Engineer: The target is a MADF domain-containing protein from Macrosiphini, possibly a single domain of it: MATSKSKYSLNEENVLKLITLYRHHEVLWNVKLSQYKNKDARNQAYKTISEEMNEPNFGPSDVPIKIKNLRTGYHQEKRKVEDSKKSASGANDVYKPKVFWFEALDIFLHPVVESRKTHSNLVIF

The starting minibinder is: MIDLKAMSRDELHDYLEDTIEELYDNEDEDPGSAEVKELKRLIDRMLDLLFQFMKENGEFDYFEEDQ

The predicted pose of the binder on its target:
Amino acid sequence: MATSKSKYSLNEENVLKLITLYRHHEVLWNVKLSQYKNKDARNQAYKTISEEMNEPNFGPSDVPIKIKNLRTGYHQEKRKVEDSKKSASGANDVYKPKVFWFEALDIFLHPVVESRKTHSNLVIF
Amino acid sequence: MIDLKAMSRDELHDYLEDTIEELYDNEDEDPGSAEVKELKRLIDRMLDLLFQFMKENGEFDYFEEDQ
Repeated sequence: MATSKSKYSLNEENVLKLITLYRHHEVLWNVKLSQYKNKDARNQAYKTISEEMNEPNFGPSDVPIKIKNLRTGYHQEKRKVEDSKKSASGANDVYKPKVFWFEALDIFLHPVVESRKTHSNLVIF
Repeated sequence: MIDLKAMSRDELHDYLEDTIEELYDNEDEDPGSAEVKELKRLIDRMLDLLFQFMKENGEFDYFEEDQ
């Protein structure tokens, strides 16, 4: 039997709220932070996010699943954008993701995904 | 080597992220190399597996809705 709640479409407001909370917790996405691999820090961030989401069926274990799924979709959409740039000469011909959450993720994931990561300049405080 | 179907969901997510970073690094240097092509195929397979998991578990309906 499935142990998780029955799944359904995500509410747009809840998805955007989750992304906003995710953005505030750099340990979850900024690979340059020394705490990025710290599981206690990540688990605490998941707990905080789930509490602020305040949904009875959305607990701390659901947060990493939703975030990872959002990142998976982001990577596929980002590849469509980047591939279309190779064939387009102007911004009007570049693929534009229609999903409502892409821009919200791209604001803070864009530098991590596009930048070469051989230098840790992004972790300077 | 790595068997994607044997990986847990968390392992797939981590491996996907690492593979994407490796692709961006290698694509800048030699976008047409065999290594870049292999990385892209690997990413596509991981994305397919992860999207299938999401659909089977109803985790995201406003996701990847290509015809």

Where does it sit?

Analyst: Two binder helices lie against a helical stretch of the target from Lys68 to Lys80, and the binder's tail loop reaches target Ser9 and Trp101. All structures and binding effects here are computed, and would need experiments to confirm them. Each round is compared with the baseline, the best design so far.

Engineer: In the binder's first helix, Glu17 forms a salt bridge with target Arg71 and a hydrogen bond to His75. Tail Gly58 grazes target Lys7. Would you expect E17S with G58A to help engagement?

Analyst: No, it is expected to hinder it badly. No reliable pose emerges. Serine probably cannot replace the long, charged glutamate, though either swap could be responsible.

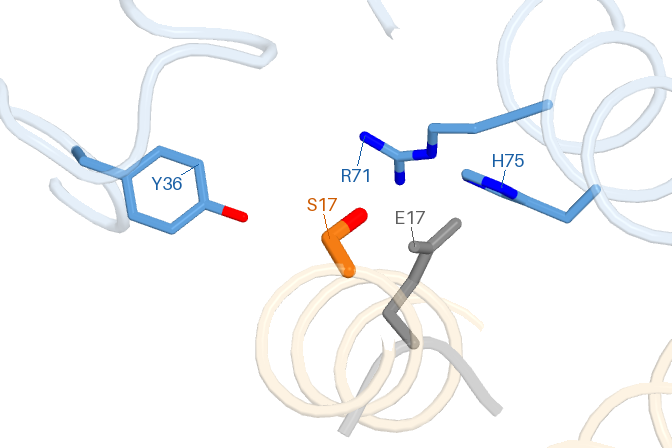
E17S near target Tyr36, Arg71 and His75, with the old side chain gray, the new one orange and target residues blue. In every panel, a dashed line is a polar contact in that particular model; the text goes by what most predictions agree on, which may be fewer bonds.

Engineer: Binder Glu21 only brushes target Val31. If I introduce E21M, plus E17Q at the salt bridge, does binding go down?

Analyst: Yes, predicted binding drops. The pose shifts, with Met21 against target Val31 and Lys32. Gln17 still meets target Arg71, but lacks the charge that probably matters there.

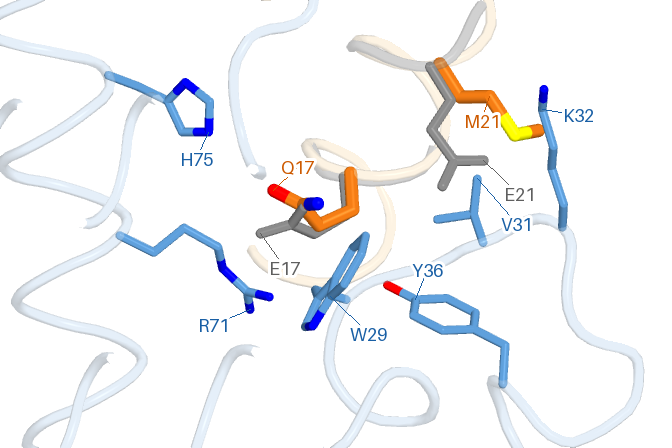
E17Q and E21M near target Val31, Lys32 and Arg71, with the old binder laid onto the new pose.

Engineer: Tail Asp61 hydrogen-bonds to target Ser9. Evaluate the effect on affinity of D61T, with E21Q beside target Val31.

Analyst: No discernible effect is predicted. In a shifted pose, Gln21 rests on target Arg116 while Thr61 hardly reaches Ser9, so a gain may offset a loss. Neither swap is kept.

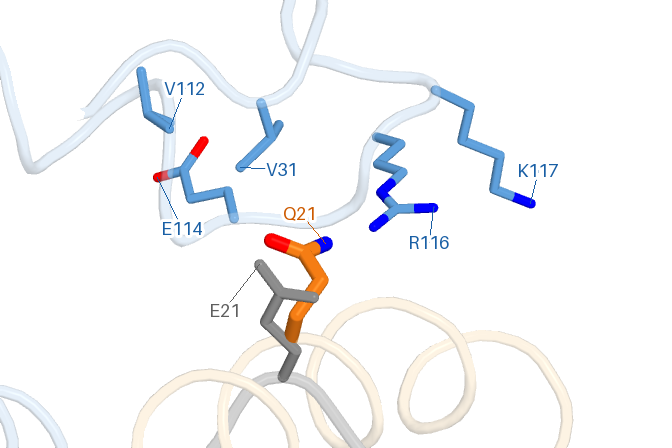
E21Q near target Val31 and Arg116.

Engineer: Tail Glu59 hydrogen-bonds to target Asn69, and Phe63 nestles among target Asn69, Leu70, Gly73 and Trp101. Could E59Q with F63M boost binding?

Analyst: No, it is predicted to reduce binding sharply, and no dependable pose remains. The ring may anchor this tail, but the two swaps cannot be separated.

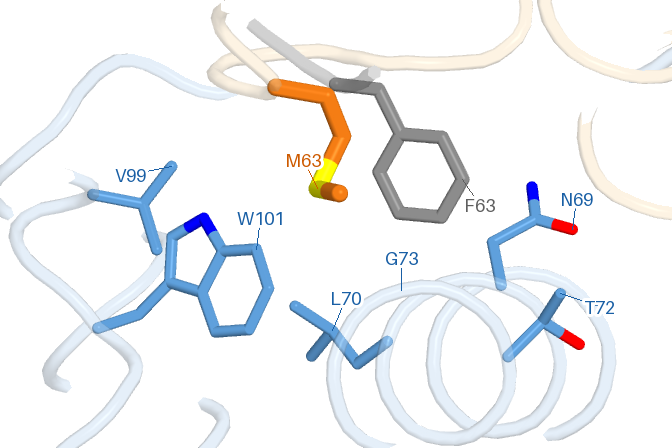
F63M near target Asn69, Leu70, Gly73 and Trp101.

Engineer: Binder Leu16 skims target Thr72, and Glu17 holds target Arg71 and His75. After L16V and E17P, is binding more or less avid?

Analyst: Less avid, by prediction. The binder sits differently, with Val16 on target Tyr36 and Pro17 on target Arg71. Proline removes the charge and may distort the helix.

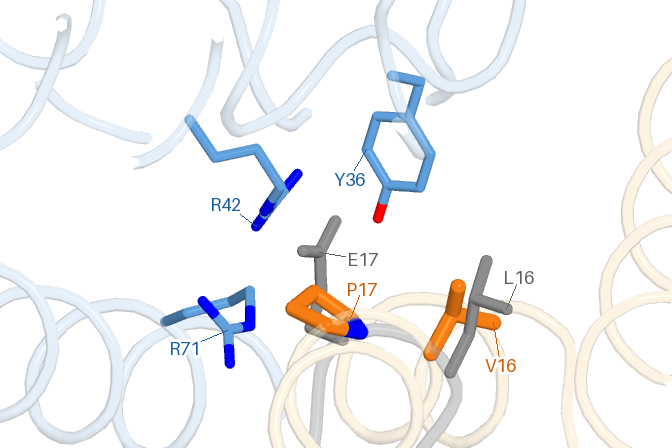
L16V and E17P near target Tyr36, Arg42 and Arg71, with the old binder laid onto the new pose.

Engineer: Tail Tyr62 touches target Phe100 and makes a backbone hydrogen bond to Trp101. Binder Glu64 pairs with target Lys80 but lies near the like-charged Glu77. Should Y62F with E64T help?

Analyst: Yes, it is predicted to help, and this becomes the baseline. The pose shifts, and Phe62 keeps the backbone bond while settling among target Val15, Lys66, Asn69, Leu70 and Trp101. Shedding the hydroxyl plausibly lets the ring enter this largely nonpolar pocket. Thr64 has no lasting contact. Binder Glu21 gains a salt bridge to target Arg116, and Asp61 now lies against target Leu10 and Lys66.

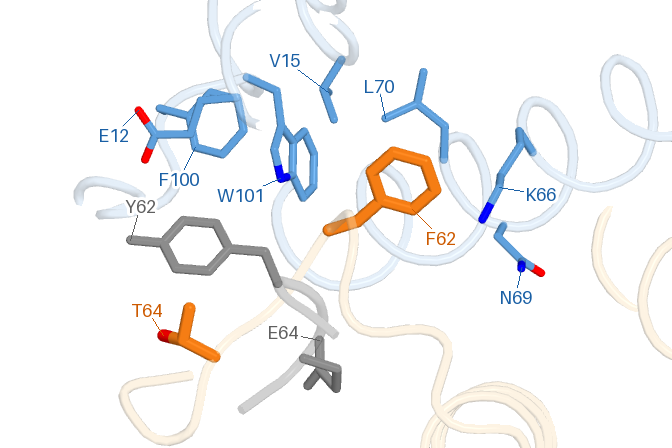
Y62F and E64T, with target Val15, Lys66, Leu70 and Trp101.

Engineer: Binder Asp61 now touches target Ser9, bonds to the Leu10 backbone and pairs with Lys66. Leu50, in the binder's second helix, covers target Thr72. If I introduce L50I and D61P, does binding fall?

Analyst: Yes, steeply in the prediction, with no credible pose. Proline cannot reproduce aspartate's polar contacts, although isoleucine's different branching may also cost something.

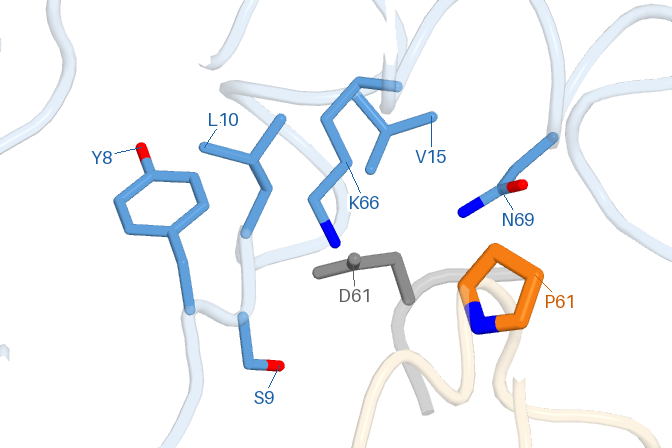
D61P near target Ser9, Leu10 and Lys66.

Engineer: Binder Phe51 lies on target Thr72 and Gln76, and Met54 on target Asn69 and Thr72. Evaluate F51S with M54Y.

Analyst: Computed affinity decreases greatly, and the binder's placement becomes uncertain. Serine may leave a gap over Thr72, while tyrosine may crowd a space that suits flexible methionine.

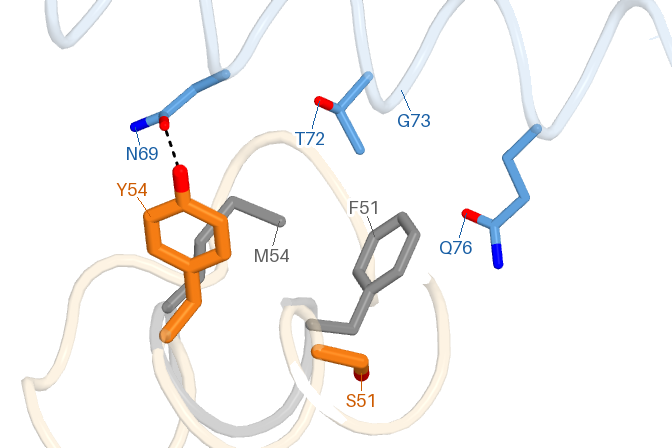
F51S and M54Y near target Asn69, Thr72 and Gln76.

Engineer: Could F51Y on that same patch boost binding, together with D61N at the contact with target Leu10 and Lys66?

Analyst: No, it is expected to weaken binding greatly. Tyr51 keeps only target Gln76, and Asn61 merely grazes target Tyr8 and Ser9. Contacts with target His75, Arg79 and Arg116 also loosen. Both the added hydroxyl and the lost charge are plausible causes.

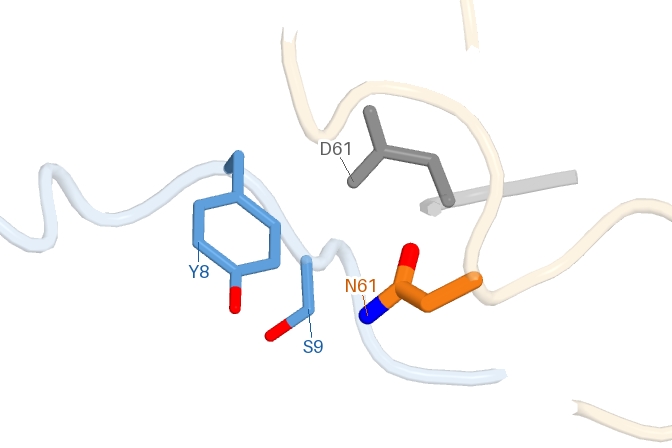
D61N near target Tyr8 and Ser9, with the old binder laid onto the new pose.

Engineer: Binder Glu17 and Ile20 both meet target His75, and the glutamate still pairs with Arg71. After E17N and I20L, is binding tighter or looser?

Analyst: Far looser, the prediction suggests, with no trustworthy pose. Short, neutral asparagine cannot form the salt bridge, which may explain it; leucine's share is unknown.

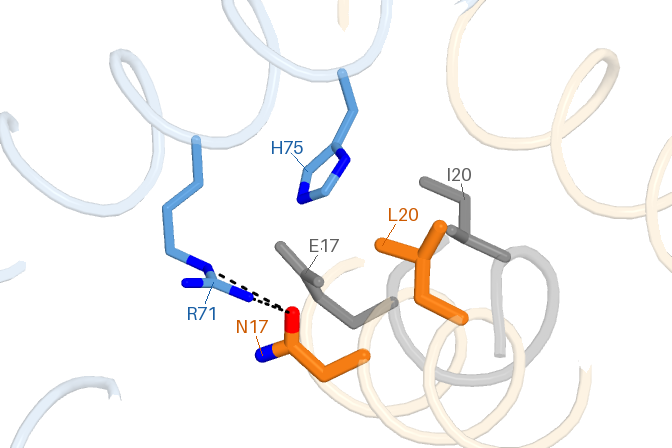
E17N and I20L near target Arg71 and His75.

Engineer: E17D keeps the charge facing target Arg71, and F62Y restores the hydroxyl to the ring beside target Leu70 and Trp101. Would you expect them to help?

Analyst: No, they are predicted to hinder engagement. Asp17 pairs with target Arg71 but trades His75 for Tyr36. Tyr62 turns toward target Phe100 and bonds to the backbone of Leu10 and Asn11, while binder Asp61 loses Leu10. The hydroxyl may draw the ring out of its pocket.

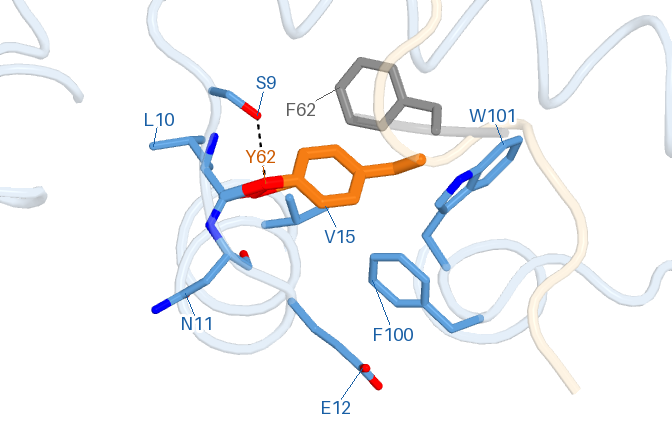
F62Y near target Leu10, Asn11, Val15 and Phe100.

Engineer: Binder Met54 spans target Asn69 and Thr72, and Asp61 pairs with target Lys66. With M54N and D61Q, does binding go down?

Analyst: Yes, a large drop is predicted. Asn54 scarcely reaches target Asn69, and Gln61 keeps target Ser9 and Leu10 but only hydrogen-bonds to Lys66. Thinner packing and the missing charge may both contribute.

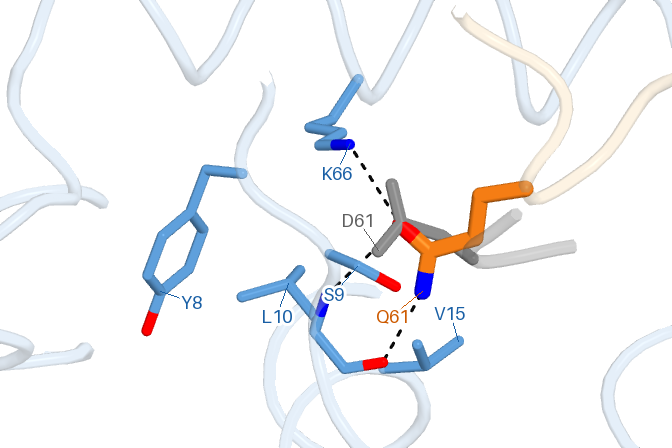
D61Q near target Ser9, Leu10 and Lys66.

Engineer: Binder Pro31 sits in a loop with no stable target contact. Lys40, in the second helix, leans on target Arg79 near Lys86, both also positive. Evaluate P31G with K40R.

Analyst: Modelled affinity is about level, so the baseline stays. Gly31 remains unengaged. Arg40 pairs with target Asp83, but the same positive neighbors may cancel the benefit.

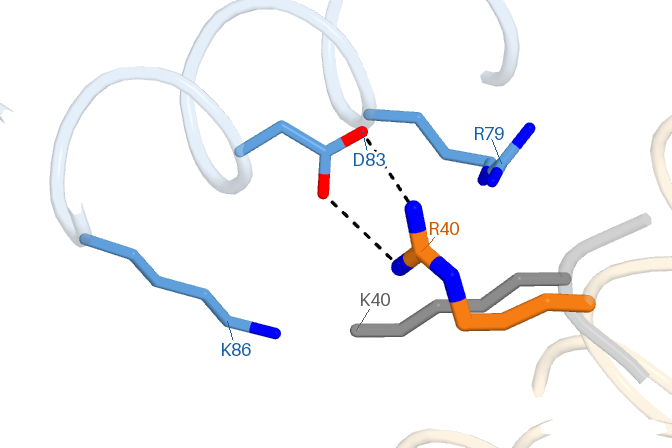
K40R near target Arg79, Asp83 and Lys86.

Engineer: Binder Ile20 rests on target His75, and Phe51 on target Thr72 and Gln76. Could I20V with F51L boost binding?

Analyst: Yes, it is predicted to, and both swaps carry forward. The smaller side chains keep their partners, and binder Leu16 now reaches target His75. Less bulk may let the helices seat better, though neither swap is tested alone.

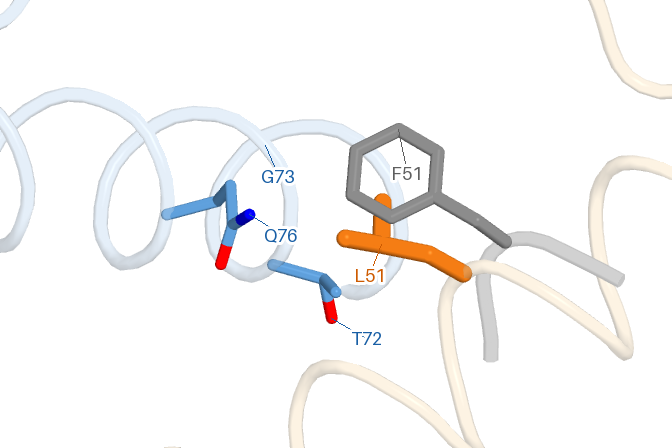
F51L near target Thr72, Gly73 and Gln76.

Engineer: Binder Lys40 still lies by target Arg79 and Lys86, while tail Asp66 now has no regular partner. After K40R and D66N, is binding more or less avid?

Analyst: Less avid, as modelled. Arg40 again pairs with target Asp83, and Asn66 stays free. Binder Asp25 loses target Arg116, and Thr64 loses target Val99. Since K40R was part of a neutral round, D66N or the changed baseline may be responsible.

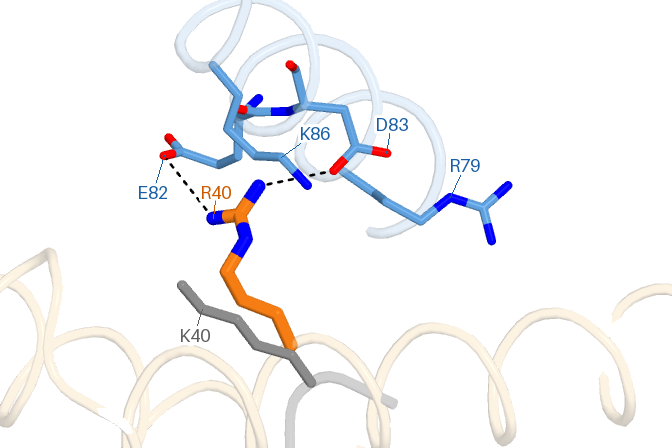
K40R near target Arg79, Glu82, Asp83 and Lys86.

Engineer: Binder Arg9, in the first helix, hydrogen-bonds to target Asn69, and Leu51 covers target Thr72 and Gln76. Would R9Q with L51Y help?

Analyst: No, it is expected to hinder engagement severely. Gln9 just brushes target Asn69, and Tyr51 holds no contact. Tyrosine at this position again accompanies a large loss, perhaps because a bulky, polar-tipped ring fits poorly.

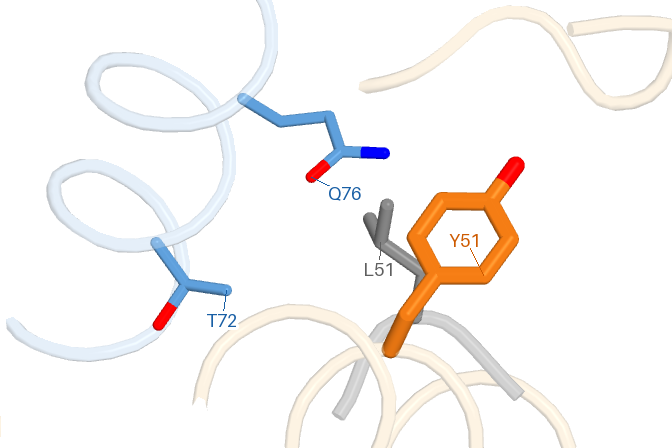
L51Y near target Thr72 and Gln76.

Engineer: Binder Leu47, in the second helix, touches target Thr72, His75 and Gln76, while Phe63 now lacks a stable contact. If I introduce L47I and F63M, does binding go down?

Analyst: No, predicted binding goes up, making this the baseline. Ile47 keeps target His75 and Gln76, and Met63 stays free. Binder His13 and Phe62 each lose a hydrogen bond, so the contacts don't explain the gain. F63M may be tolerated now because Phe62 fills the pocket Phe63 once occupied.

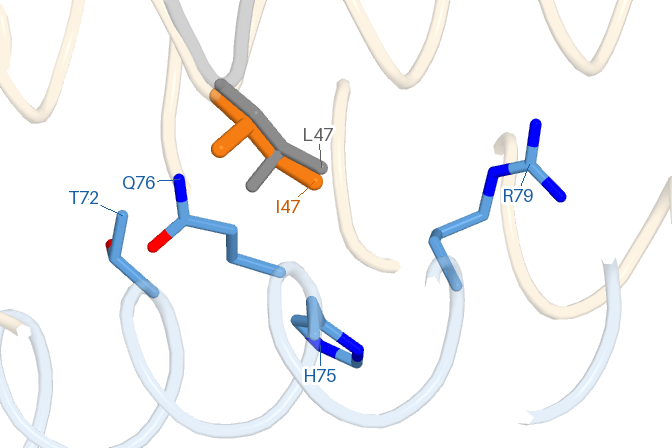
L47I near target Thr72, His75 and Gln76.

Engineer: Binder Glu21 pairs with target Arg116, and terminal Gln67 hydrogen-bonds to target Gln76. Evaluate E21D with Q67H.

Analyst: Expected affinity decreases. Neither new residue holds a contact. Aspartate is probably too short for the salt bridge, and histidine may not match glutamine's bonding geometry.

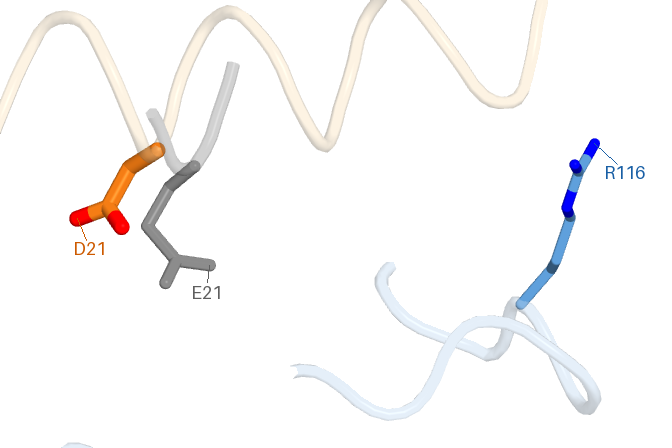
E21D near target Arg116.

Engineer: Which design comes out best overall?

Analyst: The one carrying I20V, L47I, F51L, Y62F, F63M and E64T. It has a confidently modelled interface and is predicted to bind far better than the start: MIDLKAMSRDELHDYLEDTVEELYDNEDEDPGSAEVKELKRLIDRMIDLLLQFMKENGEFDFMTEDQ

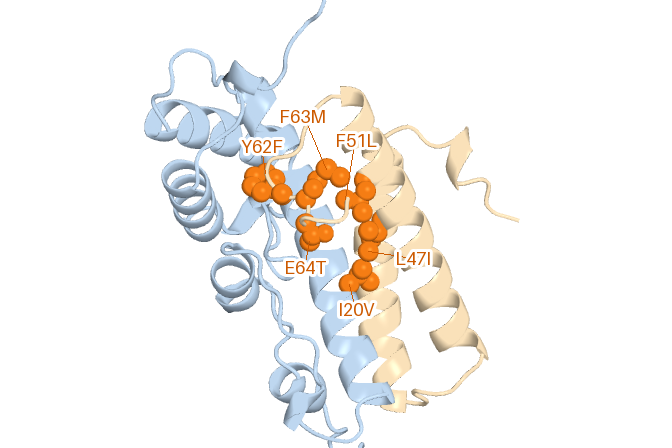
The whole final complex, with the target pale blue, the binder pale orange and side chains that differ from the start as orange spheres.

Engineer: So what does this target want from a binder?

Analyst: The swaps come in pairs, so individual preferences are inferred. On the binder's first helix, the predictions favor long acidic side chains: Glu17 for target Arg71 and His75, and Glu21 for target Arg116. Across target Asn69, Thr72, His75 and Gln76, they favor moderately sized nonpolar ones: binder Val20, Ile47, Leu50, Leu51 and Met54. In the tail, they favor Phe62 in the pocket by target Val15, Leu70 and Trp101, with binder Asp61 holding target Leu10 and Lys66.

They argue against neutralizing binder position 17, shortening 17 or 21, and placing polar groups at 51, 54 or the tip of 62. Once Phe62 occupies the pocket, they also disfavor replacing Asp61.